The target was an Scr1 family TA system antitoxin-like transcriptional regulator from Nocardiopsis.

Target sequence: MTTTPTDHRALAAHMMFGQREIGRQEAAGPVDHWCPTGVPGYMQTEEYATAVLRAEDTYTDDEAAQAVADRMVRTSILRTITEQPRRVLVTRAGIERPILTSAAMSRQWAQLADLARLDHVDLRVLPPYVPVYPTGFQILHGAPGGRVLVEGPTGGYTPPGEPAQVQGAYQSLFSALWKMSNPYPG

Starting minibinder sequence: MSDDDIRALIEALRRRIRSKEELEAFLELIFELEEDGDIDPEIVDALYDAVFDFSDDIDRRRR

The predicted pose of the binder on its target:
Amino acid sequence: MTTTPTDHRALAAHMMFGQREIGRQEAAGPVDHWCPTGVPGYMQTEEYATAVLRAEDTYTDDEAAQAVADRMVRTSILRTITEQPRRVLVTRAGIERPILTSAAMSRQWAQLADLARLDHVDLRVLPPYVPVYPTGFQILHGAPGGRVLVEGPTGGYTPPGEPAQVQGAYQSLFSALWKMSNPYPG
Amino acid sequence: MSDDDIRALIEALRRRIRSKEELEAFLELIFELEEDGDIDPEIVDALYDAVFDFSDDIDRRRR
């Protein structure tokens, strides 16, 4: 990397990575994923990903197309690298938000159903009466000691602190939510 | 393997991998090579990066 970011971007860069690095980590080991506000990235249709990425209003048209294409590769990784189990936890409210036309949302829901049938994918839904931890995160077990990726406005980041303590805290939270969940479709 | 050699390999692969189906077969192959552990990690990294580039190329041809 030859780019010299600004002071605040330099700090963020030590803790952030983009779609390609996320996909590499998703291929490298098991994933535990809490996604409370929408459809998980690697389960999105192209239409859904386009809507979400354009809502951020931080991309040129070419950058948005690139970001969508990168996200679709994460779906291909999910489909083809079946040795890496995924535990994926969503909310009914998140996956049912009608951010697209009825026809496009139906295609998105069909994709969720298809991916939920994969043997290495365990998709669950947190019941509406359970208090919701509002911030999505992934625990990427392929990284040494496990890596936590928290969703942020400039991309995913790993919280500061001792890696094992950070991973342990998020793993405990994920496990608690998981115990209260039901198999998709709910 | 030099940077030029890696670049030449990726260009050869770009000519072969032109569909989503071929891309997914390539992903499976990369994973197998990485799991084997005999391949230079730098090459494995470049192959994964190429998957993303090829996906973009495939999408651009359809637009």

All structures and binding effects described here were computed, not measured, and may be mistaken.

## Glu28 to Arg

Changing Glu28 to Arg, in the binder's second helix, made predicted binding stronger. The glutamate had no lasting contact with the target, whereas the arginine formed a hydrogen bond to the backbone of target Thr80 and a salt bridge with target Glu83. A long, positive side chain appeared to suit this acidic loop. The variant became the parent, the design on which further mutations were made.

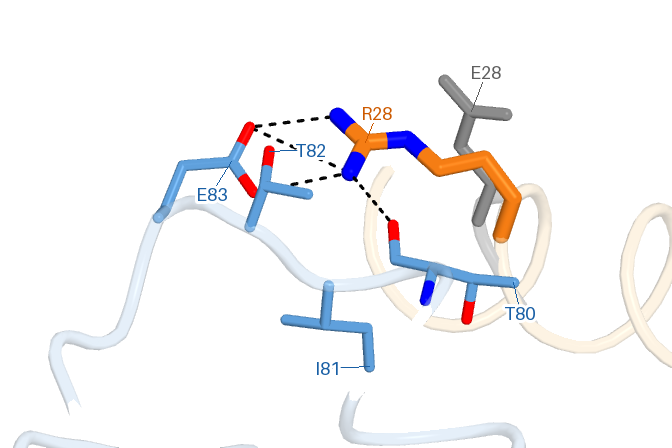
Binder Glu28 to Arg near target Thr80, Ile81 and Glu83, with the old side chain gray, the new one orange and target residues blue. Throughout, dashed lines are the polar contacts of just the one model drawn; a bond that most other predictions lack is treated as absent in the text.

## Phe31 to Ala

With Phe31 changed to Ala in the second helix, predicted binding was much weaker. The ring had rested against target Ile81 and Glu83, but alanine reached only Ile81. Binder Glu35 also came close to the like-charged Glu83, and binder Val51 lost contact with target Val73. A methyl group probably could not replace the ring's broad surface.

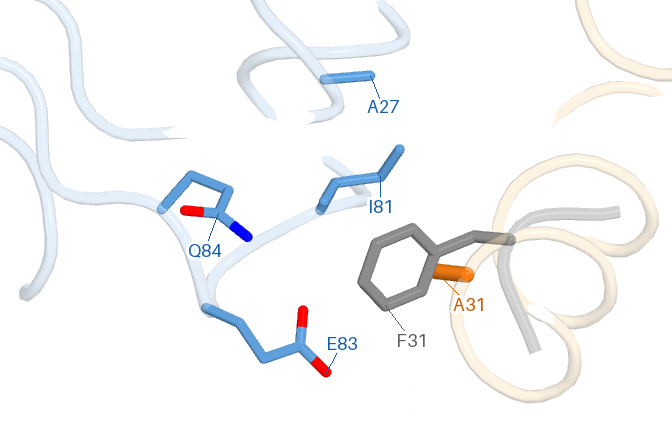
Binder Phe31 to Ala, with target Ala27, Ile81, Glu83 and Gln84.

## Ser55 to Phe

Ser55 to Phe, in the third helix, left predicted binding about the same. Serine's hydrogen bond to the backbone of target Ala69 gave way to nonpolar contact with target Ala69, Met72 and Val73, while binder Val51 lost its contact with Val73. Gains and losses may have cancelled, and the parent was retained.

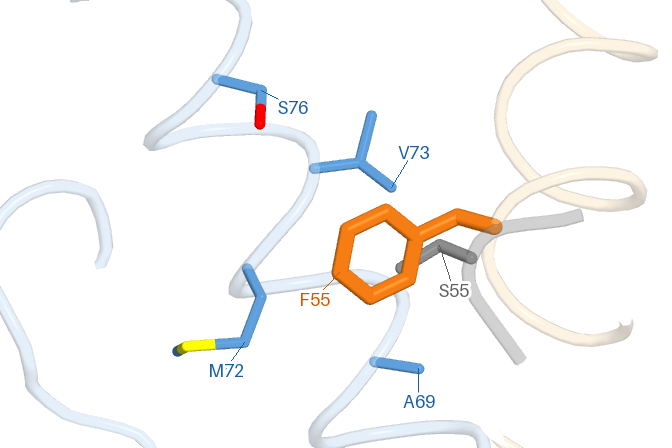
Binder Ser55 to Phe, with target Ala69, Met72, Val73 and Ser76.

## Asp45 to Glu

Predicted binding was essentially unchanged by Asp45 to Glu, in the third helix. Either acid formed a salt bridge with target Arg24, so the extra methylene seemed to be tolerated without adding anything. Asp45 stayed.

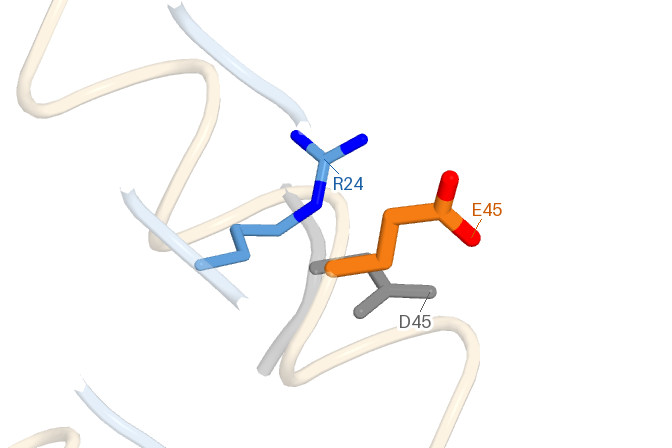
Binder Asp45 to Glu, with target Arg24.

## Asp49 to Leu

The mutation Asp49 to Leu, also in the third helix, greatly weakened predicted binding. Aspartate had only grazed target Arg20; leucine lay against target Ala69, with the binder in a different pose. Losing a negative charge near the arginine may have mattered, but so faint a contact did not explain so large an effect.

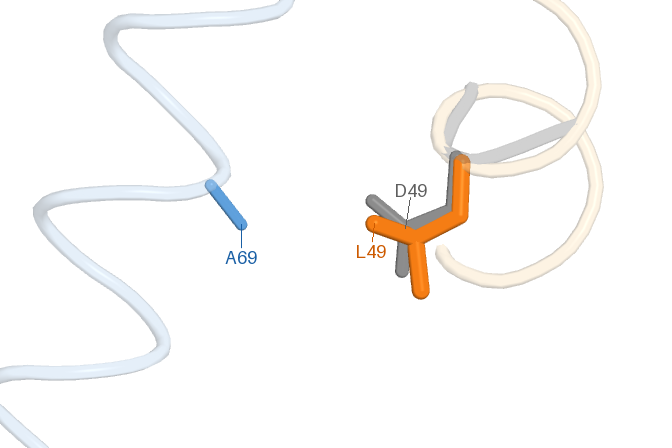
Binder Asp49 to Leu, with target Ala69 and the old binder superimposed on the new pose.

## Glu24 to Ser

Replacing Glu24 with Ser in the binder's second helix gave weaker predicted binding. Glutamate had lain against target Ser76 and Thr80, hydrogen bonding to Ser76 and forming a salt bridge with target Arg79. Serine merely brushed target Thr80, Ile81 and Glu83, and the pose changed. It presumably lacked the reach and charge to hold this part of the target helix.

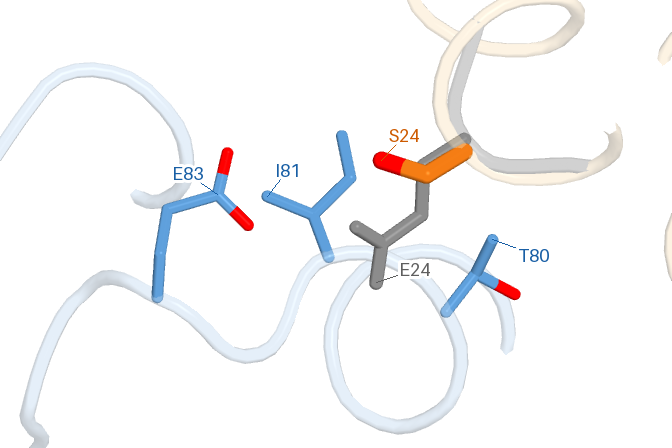
Binder Glu24 to Ser, with target Thr80, Ile81 and Glu83 and the old binder superimposed on the new pose.

## Arg62 to Ala

Arg62 to Ala, at the end of the third helix, made no appreciable difference to predicted binding. A salt bridge with target Glu46 disappeared, as did the hydrogen bond from binder Ser55 to target Ala69. Ion pairs near a flexible chain end often contribute little, which may have applied here. The parent kept its arginine.

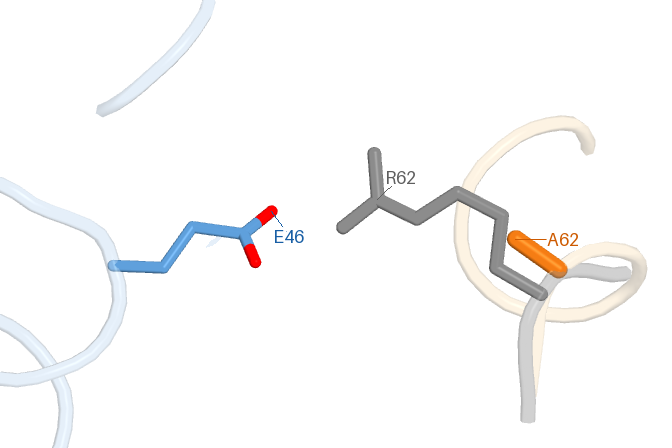
Binder Arg62 to Ala, with target Glu46.

## Phe31 to Leu

When Phe31 was changed to Leu, predicted binding became far weaker. In place of the ring's contact with target Ile81 and Glu83, leucine only skimmed target Arg24, Ala27, Ile77 and Ile81. More distant salt bridges also broke, from binder Asp53 to target Arg20 and from binder Arg62 to target Glu46. Hydrophobicity alone did not seem sufficient at this position.

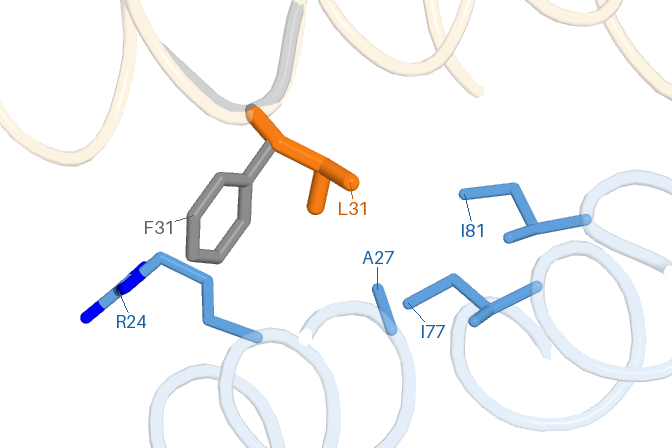
Binder Phe31 to Leu, with target Arg24, Ala27, Ile77 and Ile81 and the old binder superimposed on the new pose.

## Tyr48 to Trp

Tyr48 to Trp, in the third helix, strengthened predicted binding. In the parent, tyrosine lay against target Arg24. Tryptophan kept that contact and extended to target Ala27 and Ile77, so its larger ring system probably covered more nonpolar surface while still lying along the arginine. This variant, carrying Arg28 and Trp48, became the parent.

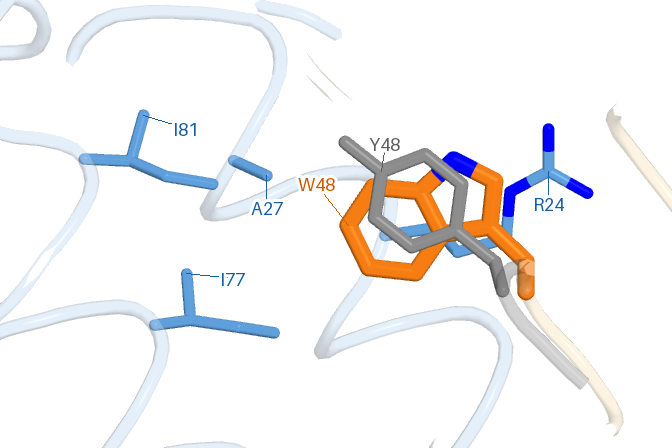
Binder Tyr48 to Trp, with target Arg24, Ala27, Ile77 and Ile81.

## Ser55 to Asn

Predicted binding held about level with Ser55 changed to Asn. Asparagine preserved the hydrogen bond to the backbone of target Ala69 and touched target Val73, but binder Val51 lost its own contact with Val73. As with phenylalanine, a larger residue seemed only to take over a neighbor's contact, and serine was kept.

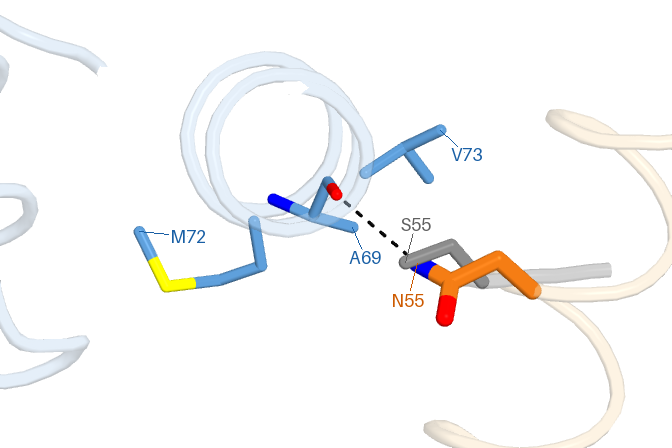
Binder Ser55 to Asn, with target Ala69, Met72 and Val73.

## Arg7 to Lys

Exchanging Arg7 for Lys in the first helix had no notable effect on predicted binding. Neither side chain made persistent contact with the target, and the positive charge was conserved. The mutation was not carried forward.

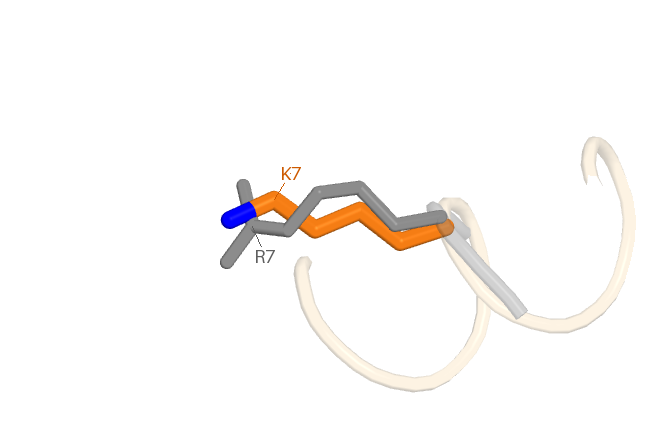
Binder Arg7 to Lys, with no target residue near enough to be drawn.

## Glu34 to Pro

The variant with Glu34 changed to Pro, in the second helix, had weaker predicted binding. Glutamate had formed a salt bridge with target Arg24, and proline supplied no stable contact in its place. Loss of the ion pair was a likely cause, although proline, lacking a backbone NH, may also have strained the helix.

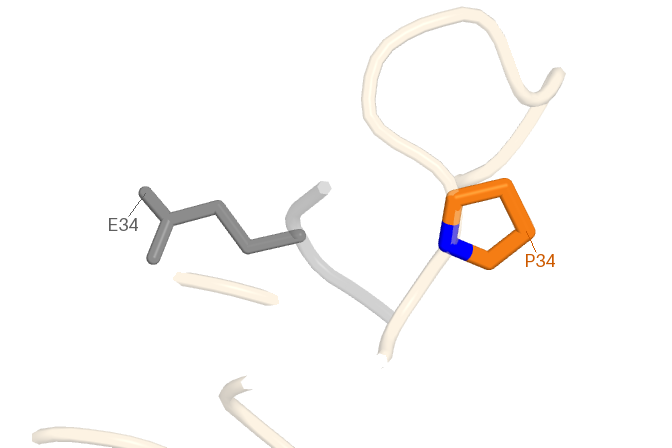
Binder Glu34 to Pro, with the old binder superimposed on the new pose and no target residue near enough to be drawn.

## Phe31 to Leu with Trp48 present

Phe31 to Leu, now made in the parent containing Trp48, again left predicted binding much weaker. Leucine touched target Ile81 but not Glu83, and a new hydrogen bond from the backbone of binder Asp49 to target Arg20 did not compensate. Every replacement at position 31 had lost the Glu83 contact, suggesting that the ring was needed to span this loop.

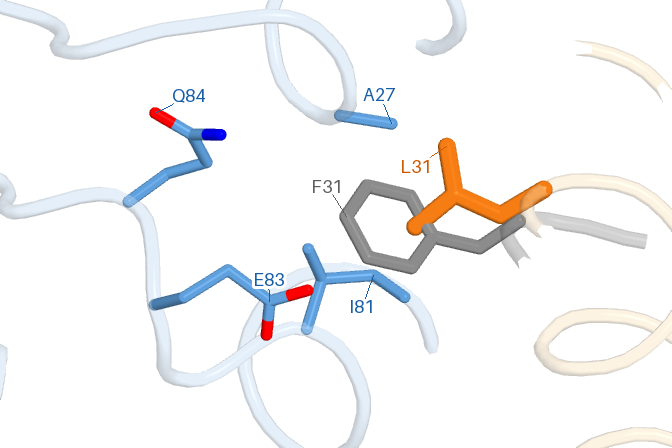
Binder Phe31 to Leu, with target Ala27, Ile81, Glu83 and Gln84.

## Glu34 to Tyr

Changing Glu34 to Tyr weakened predicted binding by a large margin. The salt bridge with target Arg24 was lost, and tyrosine found no lasting partner. Since tyrosine fits a helix far more readily than proline, the two variants together pointed to the missing negative charge. The contacts did not explain why tyrosine cost more.

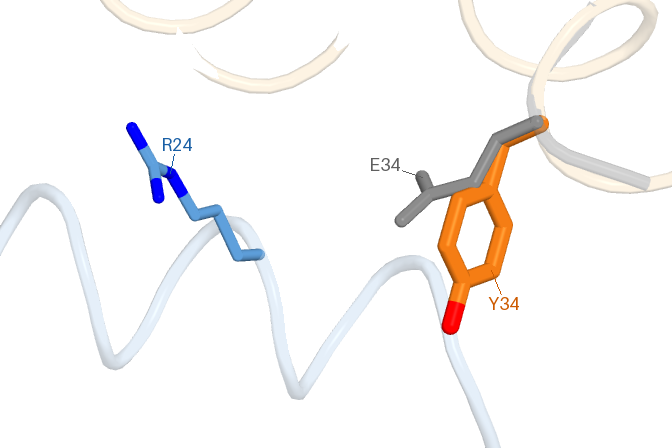
Binder Glu34 to Tyr, with target Arg24.

## Phe52 to Ile

Much weaker predicted binding followed the mutation of Phe52 to Ile in the third helix. The ring had lain against target Arg20, Asp70 and Val73. Isoleucine touched target Met72 and Val73, and the binder adopted another pose. The shorter, branched side chain probably could not bridge the surface between Arg20 and Val73.

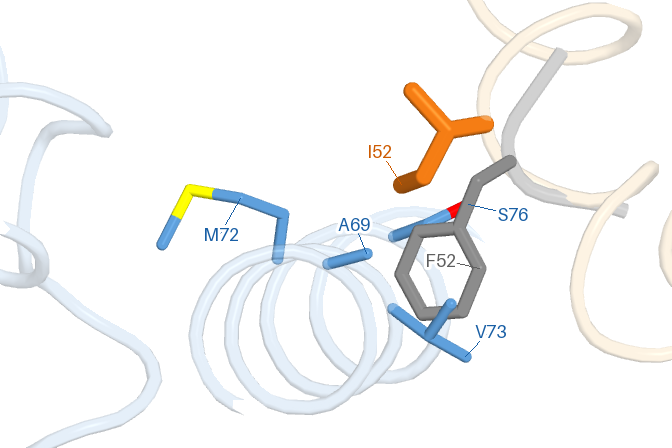
Binder Phe52 to Ile, with target Ala69, Met72, Val73 and Ser76 and the old binder superimposed on the new pose.

## Arg28 to Leu

Predicted binding was weaker after Arg28 was changed to Leu. The hydrogen bond to the backbone of target Thr80 and the salt bridge with target Glu83 both vanished, leaving only a glancing contact with Thr80. This suggested that arginine's earlier advantage came from its own polar interactions, beyond simply removing the original glutamate.

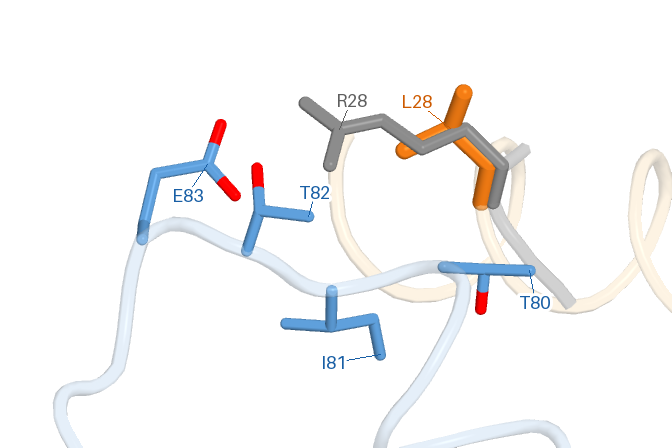
Binder Arg28 to Leu, with target Thr80, Ile81, Thr82 and Glu83.

## Phe52 to Gln

With Phe52 changed to Gln, predicted binding was far weaker. Glutamine gave up the ring's contacts with target Arg20, Asp70 and Val73, and in an altered pose it touched target Met72 and hydrogen bonded to target Ser76. Polar and aliphatic replacements had both repositioned the binder, implying that the aromatic ring helped fix its placement.

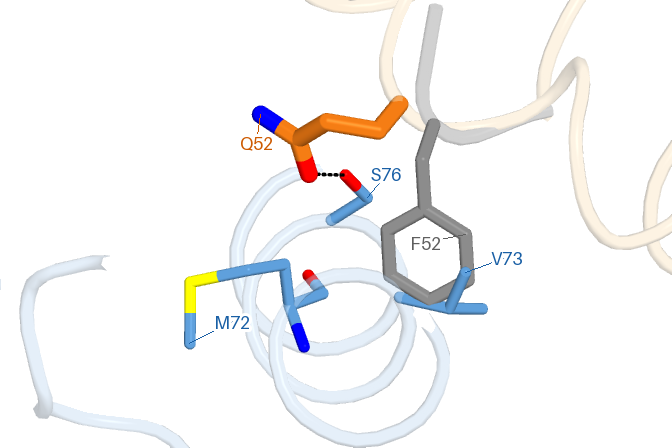
Binder Phe52 to Gln, with target Met72, Val73 and Ser76 and the old binder superimposed on the new pose.

## Asp59 to Met

Asp59 to Met, late in the third helix, gave stronger predicted binding. Aspartate had sat close to target Glu46, a pairing of like charges. Methionine instead settled against Glu46 and target Ala69 and Met72. Relief of repulsion and added nonpolar contact probably both helped, though this variant could not separate them. The mutation was kept.

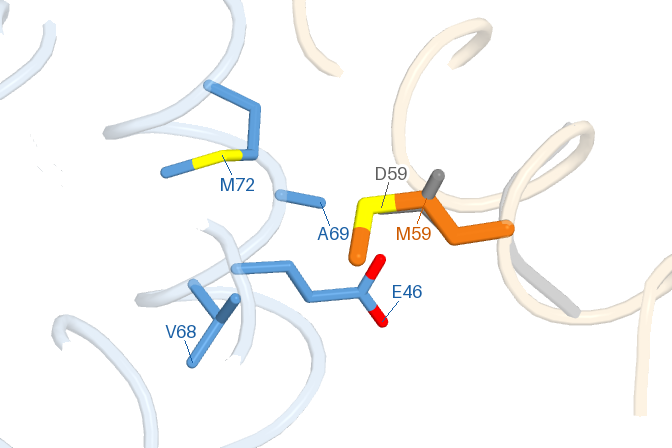
Binder Asp59 to Met, with target Glu46, Val68, Ala69 and Met72.

## The final design

The best design combined Glu28 to Arg, Tyr48 to Trp and Asp59 to Met. Its predicted binding was much stronger than that of the starting design, and its interface was modelled with confidence.

Final sequence: MSDDDIRALIEALRRRIRSKEELEAFLRLIFELEEDGDIDPEIVDALWDAVFDFSDDIMRRRR

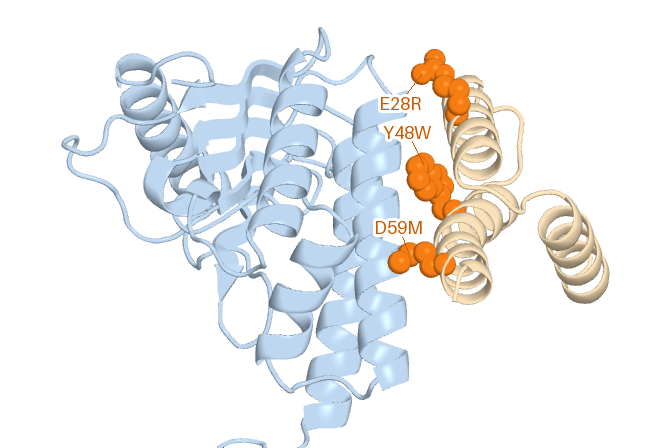
The final complex, with the target pale blue, the binder pale orange and side chains that differ from the start shown as orange spheres.

## What the target favored

The predictions favored large aromatic side chains at the center of the binder's second and third helices: Phe31 against target Ile81 and Glu83, Trp48 across target Arg24, Ala27 and Ile77, and Phe52 between target Arg20, Asp70 and Val73. Around them, they favored complementary charges, with binder Glu24 near target Ser76 and Arg79, binder Glu34 beside target Arg24, and binder Arg28 reaching the target's Thr80 backbone and Glu83. At binder position 59, neutral, flexible methionine was preferred to an acid facing target Glu46.

Binder positions 7, 45, 55 and 62 tolerated the substitutions tried, without benefit. The changes to avoid, by these predictions, were replacing the rings at binder positions 31 and 52 with nonaromatic side chains, removing the charges at 24, 28 and 34, and putting leucine in place of Asp49.